# Minibinder against FliJ: what each substitution does at the interface

The target is the bacterial flagellar protein FliJ, and the binder is a 94-residue helical minibinder. Everything below about structure and binding comes from calculation; nothing has been measured.

Target sequence: MKRFSFRLGSMLDYRRYLEKRAQRDLGNAQNEQARRKKVAEELGDKREDISKECSDETFRGIDVPSYHLYTSFLRILNQDLEKAHMSLKQGEEKIRAHEAVLKRKSIEKKSLEILKELQFKEYKLTRERAEQKAIDELVIMRRGYKA

Starting binder sequence: MSPEEVEEVIDRVRERLEVIKEKAVSPEDKEDVRELEEAFEWAVEQYERYGDPEAVALVGLQMYLFVKSNPYLREEADPDMEEKLEEYLEELFE

Predicted starting complex, target first:
């Protein structure tokens, strides 16, 4: 009685590992993008707060040195926001690249899973035929024994 | 795939298996090539007996992926055949 053994089992294990690695890489890229979005959101909120504070102080009669402090800080925030937006765009491209790799690794793994199922189906048929042949041989021997 | 396409895959994969069998050096690579060859001949039997080309495409794709990933064998890669097999197998998935 022979157990089923998939001849490409080591390759299937390797394809499963590659798929899991691609999933992890995509997850890491997604986590990094979430952090980039949070940084951009925080910078945007801060720019809005400083702009409102500057407007309020201007209404109250702001002096020239204080106005220059606000505009200098707003200039720095705008530069930082530009950098954050560039990082977001680069992160989106990285995510698309990781998604393409994951799709490819999933197909490669699934193709071996399907092959394993095809081999298992043939194994079951071969086993069933052997069992039926053994039964038929016992019936023939029983007839001869009683004869 | 059409019967002509299946026969082309069979011929191309058999030819490539013979080449990589000669080029494989490490014991691990030699065992992998032997297993691929055995699996492929089983797949050809499924096609000949039942008319089912699926196993031929599956093992053929795995052979080309093995070749592409191996630094000593990657010159034997066939990107056009690999893409053709991937497209066929995507139809099997959905």
């Amino acid at each position: 009685m022979k157990r089923f053994s998939f001849r490409l089992g080591s390759m299937l294990d390797y394809r499963r590992y590659l798929e899991k690695r691609a999933q992890r890489d995509l997850g890491n890229a997604q986590n990094e993008q979430a952090r980039r979005k949070k940084v951009a959101e925080e910078l945007g909120d801060k720019r809005e707060d400083i702009s409102k504070e500057c407007s309020d102080e201007t209404f109250r009669g702001i002096d020239v040195p204080s106005y220059h402090l606000y505009t200098s800080f707003l200039r720095i925030l705008n530069q930082d926001l530009e950098k954050a937006h560039m990082s977001l765009k680069q992160g989106e491209e990285k995510i698309r690249a990781h998604e393409a790799v994951l799709k490819r690794k999933s197909i490669e793994k699934k193709s071996l899973e399907i092959l394993k199922e095809l081999q298992f189906k043939e194994y079951k048929l071969t086993r069933e035929r052997a069992e039926q042949k053994a039964i038929d041989e016992l019936v023939i021997m029983r007839r001869g024994y009683k004869a | 795939m059409s019967p002509e396409e299946v026969e082309e895959v069979i011929d191309r994969v058999r030819e490539r298996l013979e080449v990589i069998k000669e080029k494989a050096v490490s014991p691990e690579d030699k065992e992998d090539v032997r297993e691929l060859e055995e699996a492929f001949e089983w797949a050809v039997e499924q096609y000949e007996r039942y008319g089912d080309p699926e196993a031929v495409a599956l093992v053929g794709l795995q052979m080309y992926l093995f070749v592409k990933s191996n630094p000593y064998l990657r010159e034997e890669a066939d990107p056009d055949m690999e893409e053709k097999l991937e497209e066929y197998l995507e139809e099997l998935f959905e």

The binder lays helices 2, 3 and 4 against two parts of the target: the segment from Arg7 to Arg15, and the long helical stretch from Lys103 to Arg129. On helix 2, Leu36 covers the target's Leu8 and Met11, Glu38 forms a salt bridge with Arg7, and Trp42 lies across Leu115, Leu118, Gln119 and Glu122. On helix 3, Leu58 and Val59 meet the greasy patch around Leu115, while Gln62 hydrogen-bonds to Arg15, Ser111 and the backbone of Glu108. On helix 4, Phe93 sits against Ile107, Lys110, Ser111 and Ile114, and Glu86 lies near Glu108.

## 1. L36Y/A55M

Leu36, on helix 2, covers the target's Leu8 and Met11. Ala55, on helix 3, only grazes Leu115 and Leu118. Both substitutions add bulk.

L36Y/A55M against FliJ is predicted to be strongly unfavorable, so the starting design stays the best design so far. The mutant has no reliable modelled pose, and so no new contacts to read. Crowding from the larger side chains is a possible reason, but the pair can't be separated.

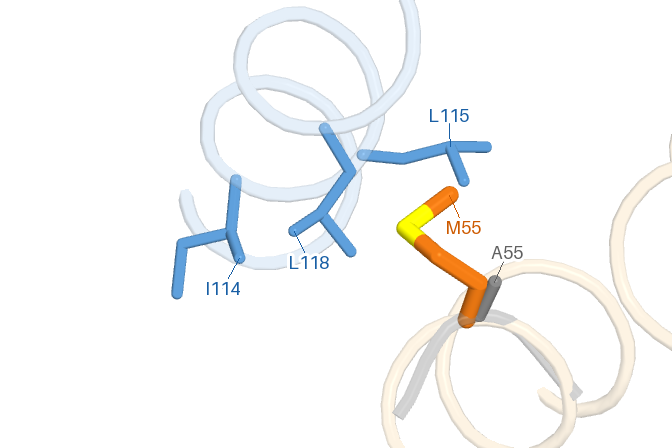
Close-up of A55M, with the variant laid onto the earlier design's pose: old side chain gray, new one orange, and the target's Ile114, Leu115 and Leu118 blue. Dashes in these pictures mark polar contacts in a single prediction; the text counts only contacts that most of the models share.

## 2. E86Y

Glu86, on helix 4, sits close to the target's Glu108, two negative charges near each other.

The E86Y mutant is predicted to be a far stronger binder than the starting design, and it becomes the best design so far. Tyr86 now lies against Arg104, Ile107 and Glu108 and hydrogen-bonds to Glu108. Nearby, binder Glu83 gains a salt bridge with Arg104, and Glu90 gains one with Lys103. The likely reason is that a like-charge clash gives way to an aromatic ring that can also hydrogen-bond.

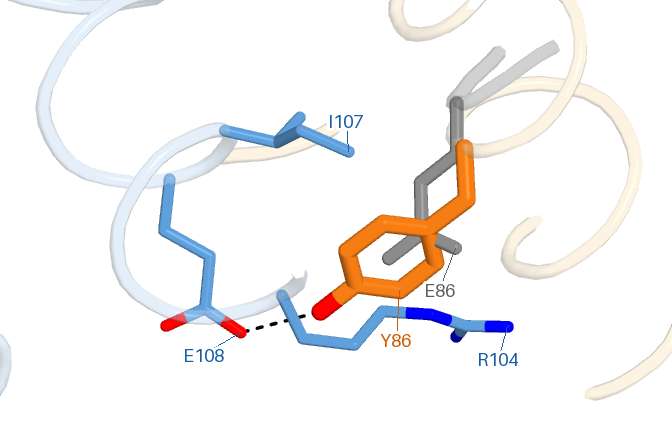
Close-up of E86Y with the target's Arg104, Ile107 and Glu108.

## 3. A39H/L58F

Ala39, on helix 2, lightly touches the target's Leu8 and Gln119. Leu58, on helix 3, fills in against Ser111, Ile114 and Leu115.

Following A39H/L58F, this binder is expected to bind about as tightly as the best design so far, which is kept. His39 rests on Leu8 and hydrogen-bonds to Gln119, while Phe58 trades Leu115 for Leu118. Elsewhere, the binder's Glu35 gains a salt bridge with Arg7, but Asp32 and Leu36 lose Met11 and Gln46 loses its hydrogen bond to Glu122. The gains and losses plausibly cancel.

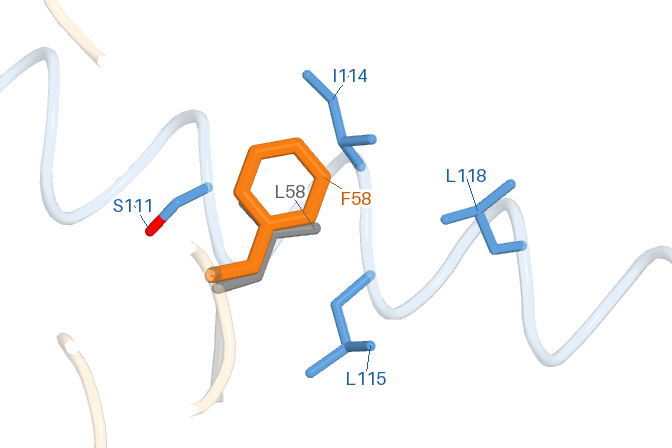
Close-up of L58F with the target's Ser111, Ile114, Leu115 and Leu118.

## 4. V59N

Val59, on helix 3, sits against the target's Leu115. Asparagine is similar in size but polar.

If V59N is applied to the binder, predicted binding goes down sharply, and the substitution is dropped. No dependable pose comes out of the calculation. Since this is a single change, the loss belongs to it, probably because a polar amide is a poor partner for a leucine.

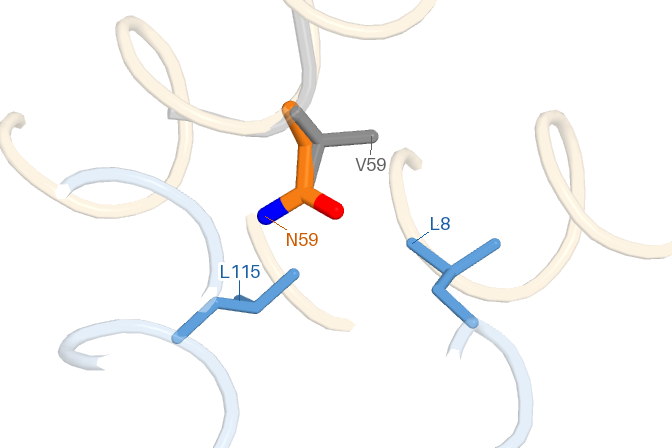
Close-up of V59N, with the variant laid onto the earlier design's pose, and the target's Leu8 and Leu115.

## 5. V59I/F93M

The same Val59 is now changed to a larger hydrophobe. With it goes Phe93, on helix 4, which covers the target's Ile107, Lys110, Ser111 and Ile114.

V59I/F93M against FliJ: no real effect is predicted, and the best design so far stands. The pose shifts. Ile59 meets Ile114 instead of Leu115, and Met93 keeps only Ile107. Binder residues Asp32 and Glu35 gain salt bridges with Arg7, while contacts to Met11 are lost. New charge pairing may make up for the thinner greasy contact.

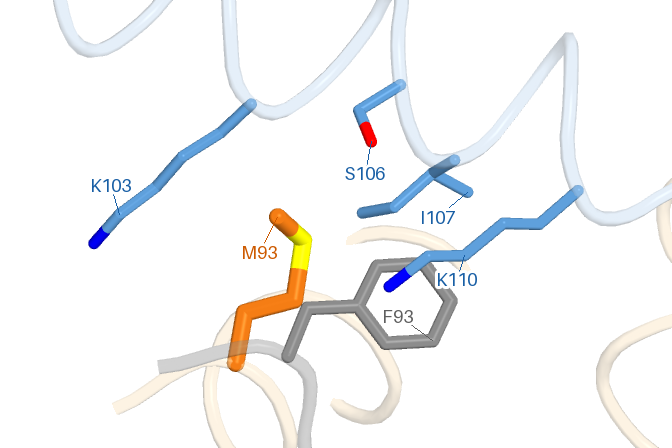
Close-up of F93M, with the old binder laid onto the new pose, and the target's Lys103, Ser106, Ile107 and Lys110.

## 6. L36A/E83D/L89D

Leu36 covers the target's Leu8 and Met11. On helix 4, Glu83 holds a salt bridge with Arg104, and Leu89 brushes Ile107 and Ser111.

The L36A/E83D/L89D mutant is predicted to be a much weaker binder than the best design so far, and it is set aside. Again there is no trustworthy pose. The trio removes greasy surface at 36 and puts a charge at 89, near Ile107. Either could hurt, and the trial can't say which does.

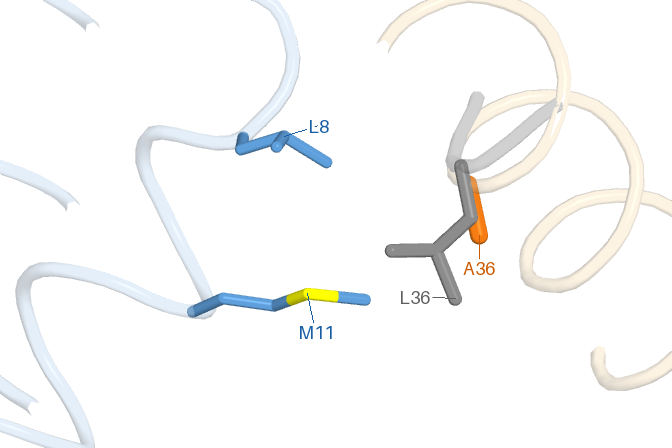
Close-up of L36A, with the variant laid onto the earlier design's pose, and the target's Leu8 and Met11.

## 7. E35Q/L36W/F93L

Glu35, on helix 2, skims the target's Arg7 and Leu8. Leu36 covers Leu8 and Met11, and Phe93 covers Ile107, Lys110, Ser111 and Ile114.

Following E35Q/L36W/F93L, this binder is expected to bind about as tightly as before, so nothing is carried forward. Gln35 has no lasting contact, Trp36 keeps Met11 but not Leu8, and Leu93 keeps Ile107 and Lys110. Binder Asp32 picks up a salt bridge with Arg7. The substituted positions 36 and 93 stay hydrophobic, which may be why little changes.

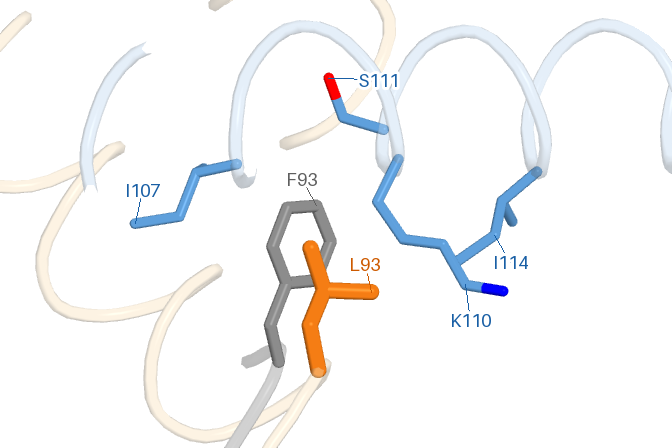
Close-up of F93L with the target's Ile107, Lys110, Ser111 and Ile114.

## 8. W42F/Q62H

Trp42, on helix 2, spans the target's Leu115, Leu118, Gln119 and Glu122, with a hydrogen bond to Glu122. Gln62, on helix 3, hydrogen-bonds to Arg15, Ser111 and the backbone of Glu108.

If W42F/Q62H is applied to the binder, predicted binding goes up, and both substitutions are carried forward. Phe42 touches the same four residues without the hydrogen bond. His62 keeps its bonds to Ser111 and the Glu108 backbone and now lies against Met11, Arg15, Glu108 and Leu112. The broader contact of the histidine ring may help, though the two changes aren't tested apart.

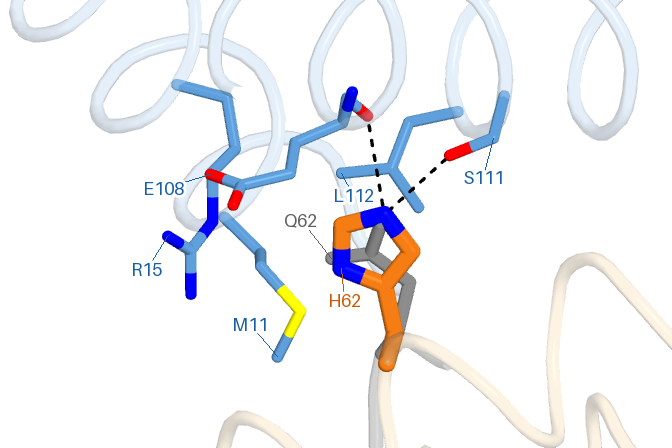
Close-up of Q62H with the target's Met11, Arg15, Glu108, Ser111 and Leu112.

## 9. L61E/E83Q

Leu61, on helix 3, just reaches the target's Ile107. Glu83 holds its salt bridge with Arg104.

L61E/E83Q against FliJ is predicted to be strongly unfavorable, and the best design so far is unchanged. Glu61 takes over the salt bridge with Arg104 but sits near Glu108, while Gln83 only hydrogen-bonds to Arg104. Tyr86 also loses its hydrogen bond to Glu108. A likely reason is the new negative charge beside Glu108.

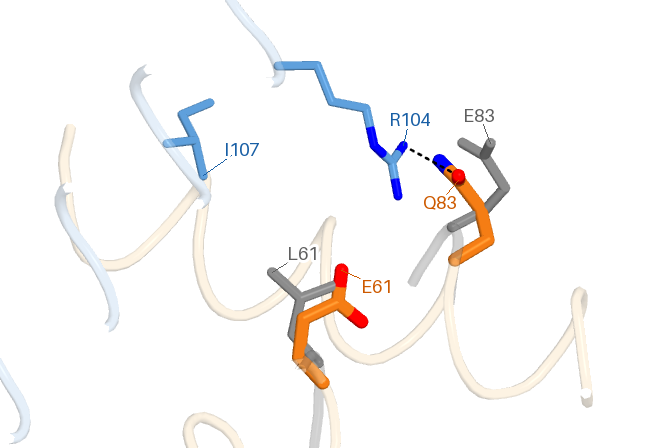
Close-up of L61E and E83Q with the target's Arg104 and Ile107.

## 10. A55V/H62Y

Ala55 lightly touches the target's Leu118. His62 bonds to Ser111 and the Glu108 backbone and lies against Met11, Arg15, Glu108 and Leu112.

The A55V/H62Y mutant is predicted to be a far weaker binder than the best design so far, and it goes no further. Val55 gains firmer contact with Leu118, but the pose shifts and Tyr62 moves to Leu8, Ser111, Leu112 and Leu115. Losing both of histidine's hydrogen bonds is a plausible cause, with A55V not ruled out.

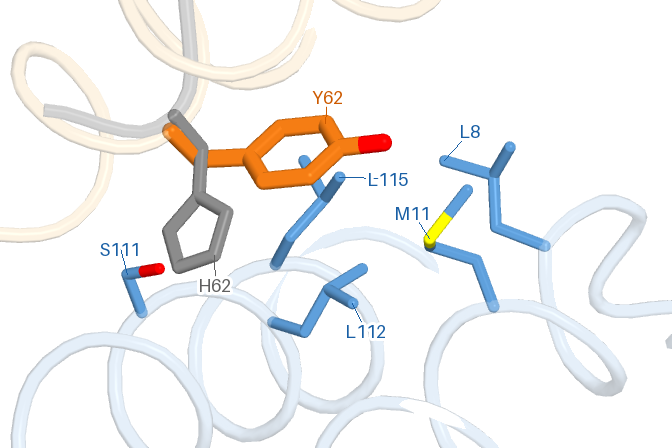
Close-up of H62Y, with the old binder laid onto the new pose, and the target's Leu8, Met11, Ser111, Leu112 and Leu115.

## 11. E38K/F93M

Glu38, on helix 2, forms a salt bridge with the target's Arg7. Phe93 covers Ile107, Lys110, Ser111 and Ile114.

Following E38K/F93M, this binder is expected to bind less tightly, and the best design so far remains. In a shifted pose, Lys38 pairs with Glu122 instead, and Met93 touches Lys103 and Ile107. Phe42 loses Leu115 and Gln119. Swapping the charge that faces Arg7 probably contributes, but F93M came along too.

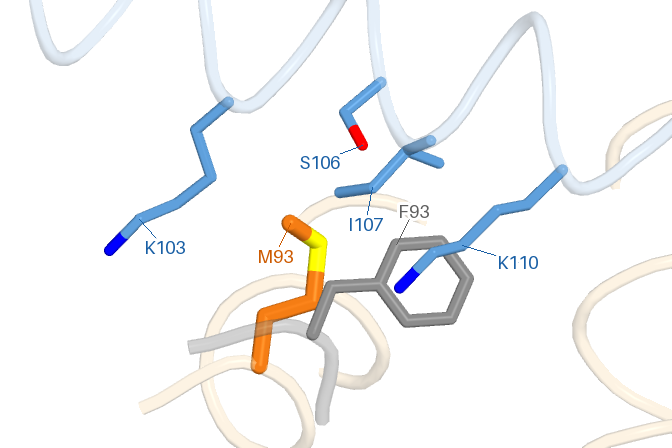
Close-up of F93M, with the old binder laid onto the new pose, and the target's Lys103, Ser106, Ile107 and Lys110.

## 12. A39Y/L65Y

Ala39 grazes the target's Leu8, Leu115 and Gln119. Leu65, on helix 3, rests on Glu108. Both become tyrosine.

If A39Y/L65Y is applied to the binder, predicted binding drops sharply, and neither substitution is kept. The binder takes up a different pose: Tyr39 reaches Ile107 and Ser111, and Tyr65 lands on Leu115, Leu118, Gln119 and Glu122. Two large rings probably don't fit the original arrangement.

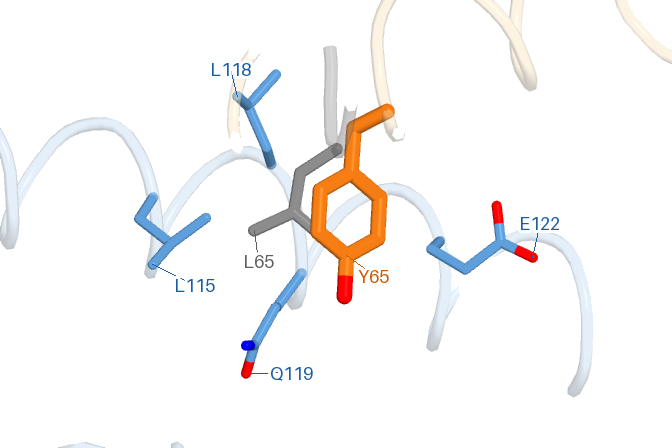
Close-up of L65Y, with the old binder laid onto the new pose, and the target's Leu115, Leu118, Gln119 and Glu122.

## 13. F42N/E90I

Phe42 spans the target's Leu115, Leu118, Gln119 and Glu122. Glu90, on helix 4, touches Ile107 and forms a salt bridge with Lys103.

F42N/E90I against FliJ is predicted to be strongly unfavorable, leaving the best design so far in place. The pose shifts, Asn42 only skims Leu118, and Ile90 stays on Lys103 without the charge pairing. The pair gives up both a greasy anchor and a salt bridge, which fits the loss without dividing the blame.

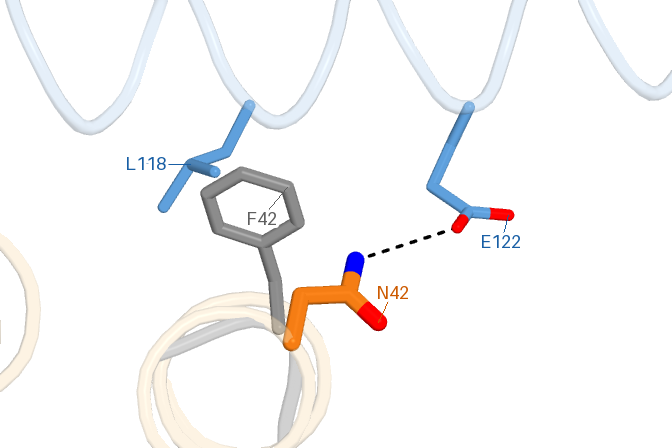
Close-up of F42N, with the old binder laid onto the new pose, and the target's Leu118 and Glu122.

## 14. E31W/A39N/Y86N

Glu31, on helix 2, forms a salt bridge with the target's Arg7. Ala39 grazes Leu8, Leu115 and Gln119. Tyr86 lies on Arg104, Ile107 and Glu108, with a hydrogen bond to Glu108.

The E31W/A39N/Y86N mutant is predicted to be a far weaker binder than the best design so far, and it is not adopted. Trp31 finds no lasting contact, and Asn39 rests on Leu8 and hydrogen-bonds to Gln119. Asn86 keeps only Arg104. Losing the tyrosine ring is a likely part of the cause, though three changes are mixed here.

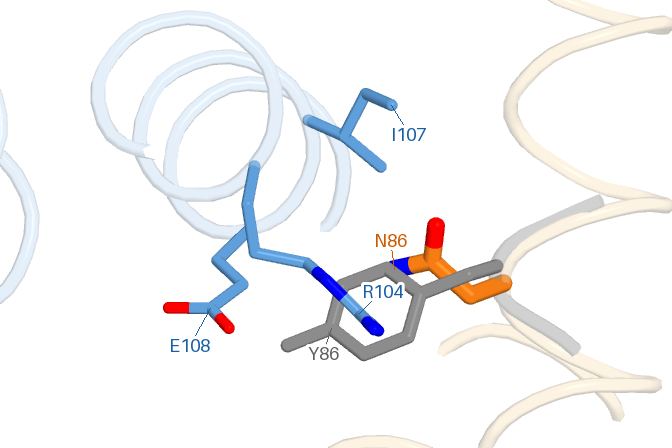
Close-up of Y86N with the target's Arg104, Ile107 and Glu108.

## 15. E35N/L58I/S69E

Glu35 rests on the target's Arg7. Leu58 covers Ser111, Ile114 and Leu115. Ser69, on helix 3, has no steady contact.

Following E35N/L58I/S69E, this binder is expected to bind more tightly, and all three substitutions are carried forward. Asn35 hydrogen-bonds to both the side chain and the backbone of Arg7, Ile58 keeps all three of leucine's contacts, and Glu69 forms a salt bridge with Arg15. The new polar and charged contacts with the two arginines are the likely gain, but no single change can be credited.

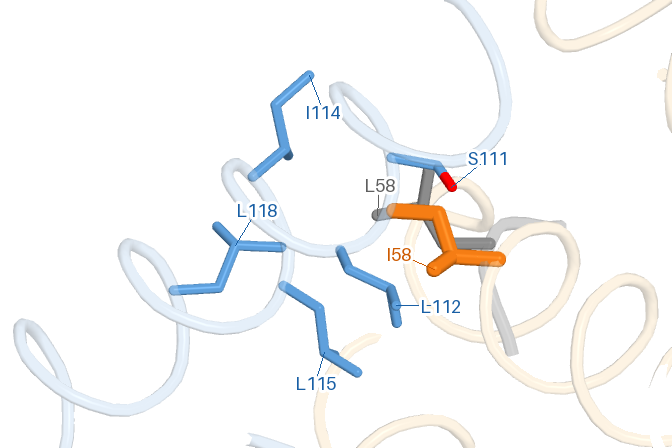
Close-up of L58I with the target's Ser111, Leu112, Ile114, Leu115 and Leu118.

## The overall best

The last mutant is the overall best, predicted to bind far more strongly than the starting design. It carries E35N, W42F, L58I, Q62H, S69E and E86Y.

Final binder sequence: MSPEEVEEVIDRVRERLEVIKEKAVSPEDKEDVRNLEEAFEFAVEQYERYGDPEAVAIVGLHMYLFVKENPYLREEADPDMEEKLYEYLEELFE

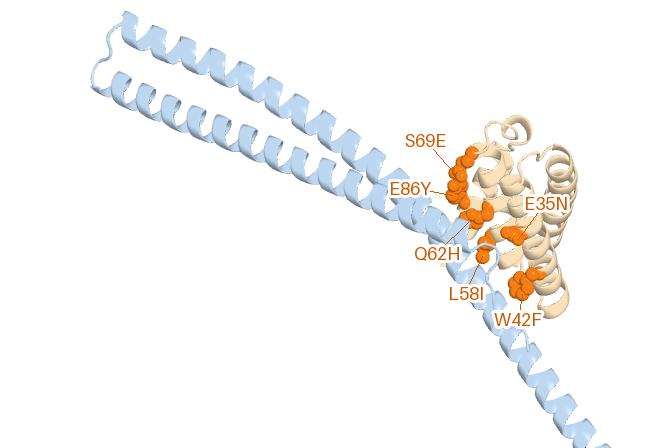
The whole final complex, target pale blue and binder pale orange, with the side chains that differ from the start shown as orange spheres.

## What this target wants from a binder

The predictions favor a greasy core facing the target's Ile107 to Leu118 stretch. Position 59 needs a hydrophobe: asparagine alone ruins the prediction, while isoleucine is tolerated alongside F93M. Position 42 seems to want an aromatic, and position 58 accepts leucine, isoleucine or phenylalanine. Phenylalanine at 93 gives the widest contact, though methionine and leucine each appear in a mutant that holds even.

The clearest lesson is at 86, where tyrosine alone brings a large predicted gain over glutamate beside Glu108. Histidine looks well suited to 62, where it bonds to Ser111 and the Glu108 backbone, though it was only tested alongside other changes.

Around that core, the target's Arg7, Arg15, Lys103 and Arg104 favor acidic partners, such as those at 38, 69, 90 and 83. Asparagine at 35 shows that a neutral hydrogen-bonding side chain can also serve Arg7.

What to avoid is new negative charge near Glu108, polar side chains in the greasy core and, more tentatively, extra bulk at 55 or tyrosine at 39 and 65. Those last cautions rest on combined substitutions, so they are worth retesting one at a time.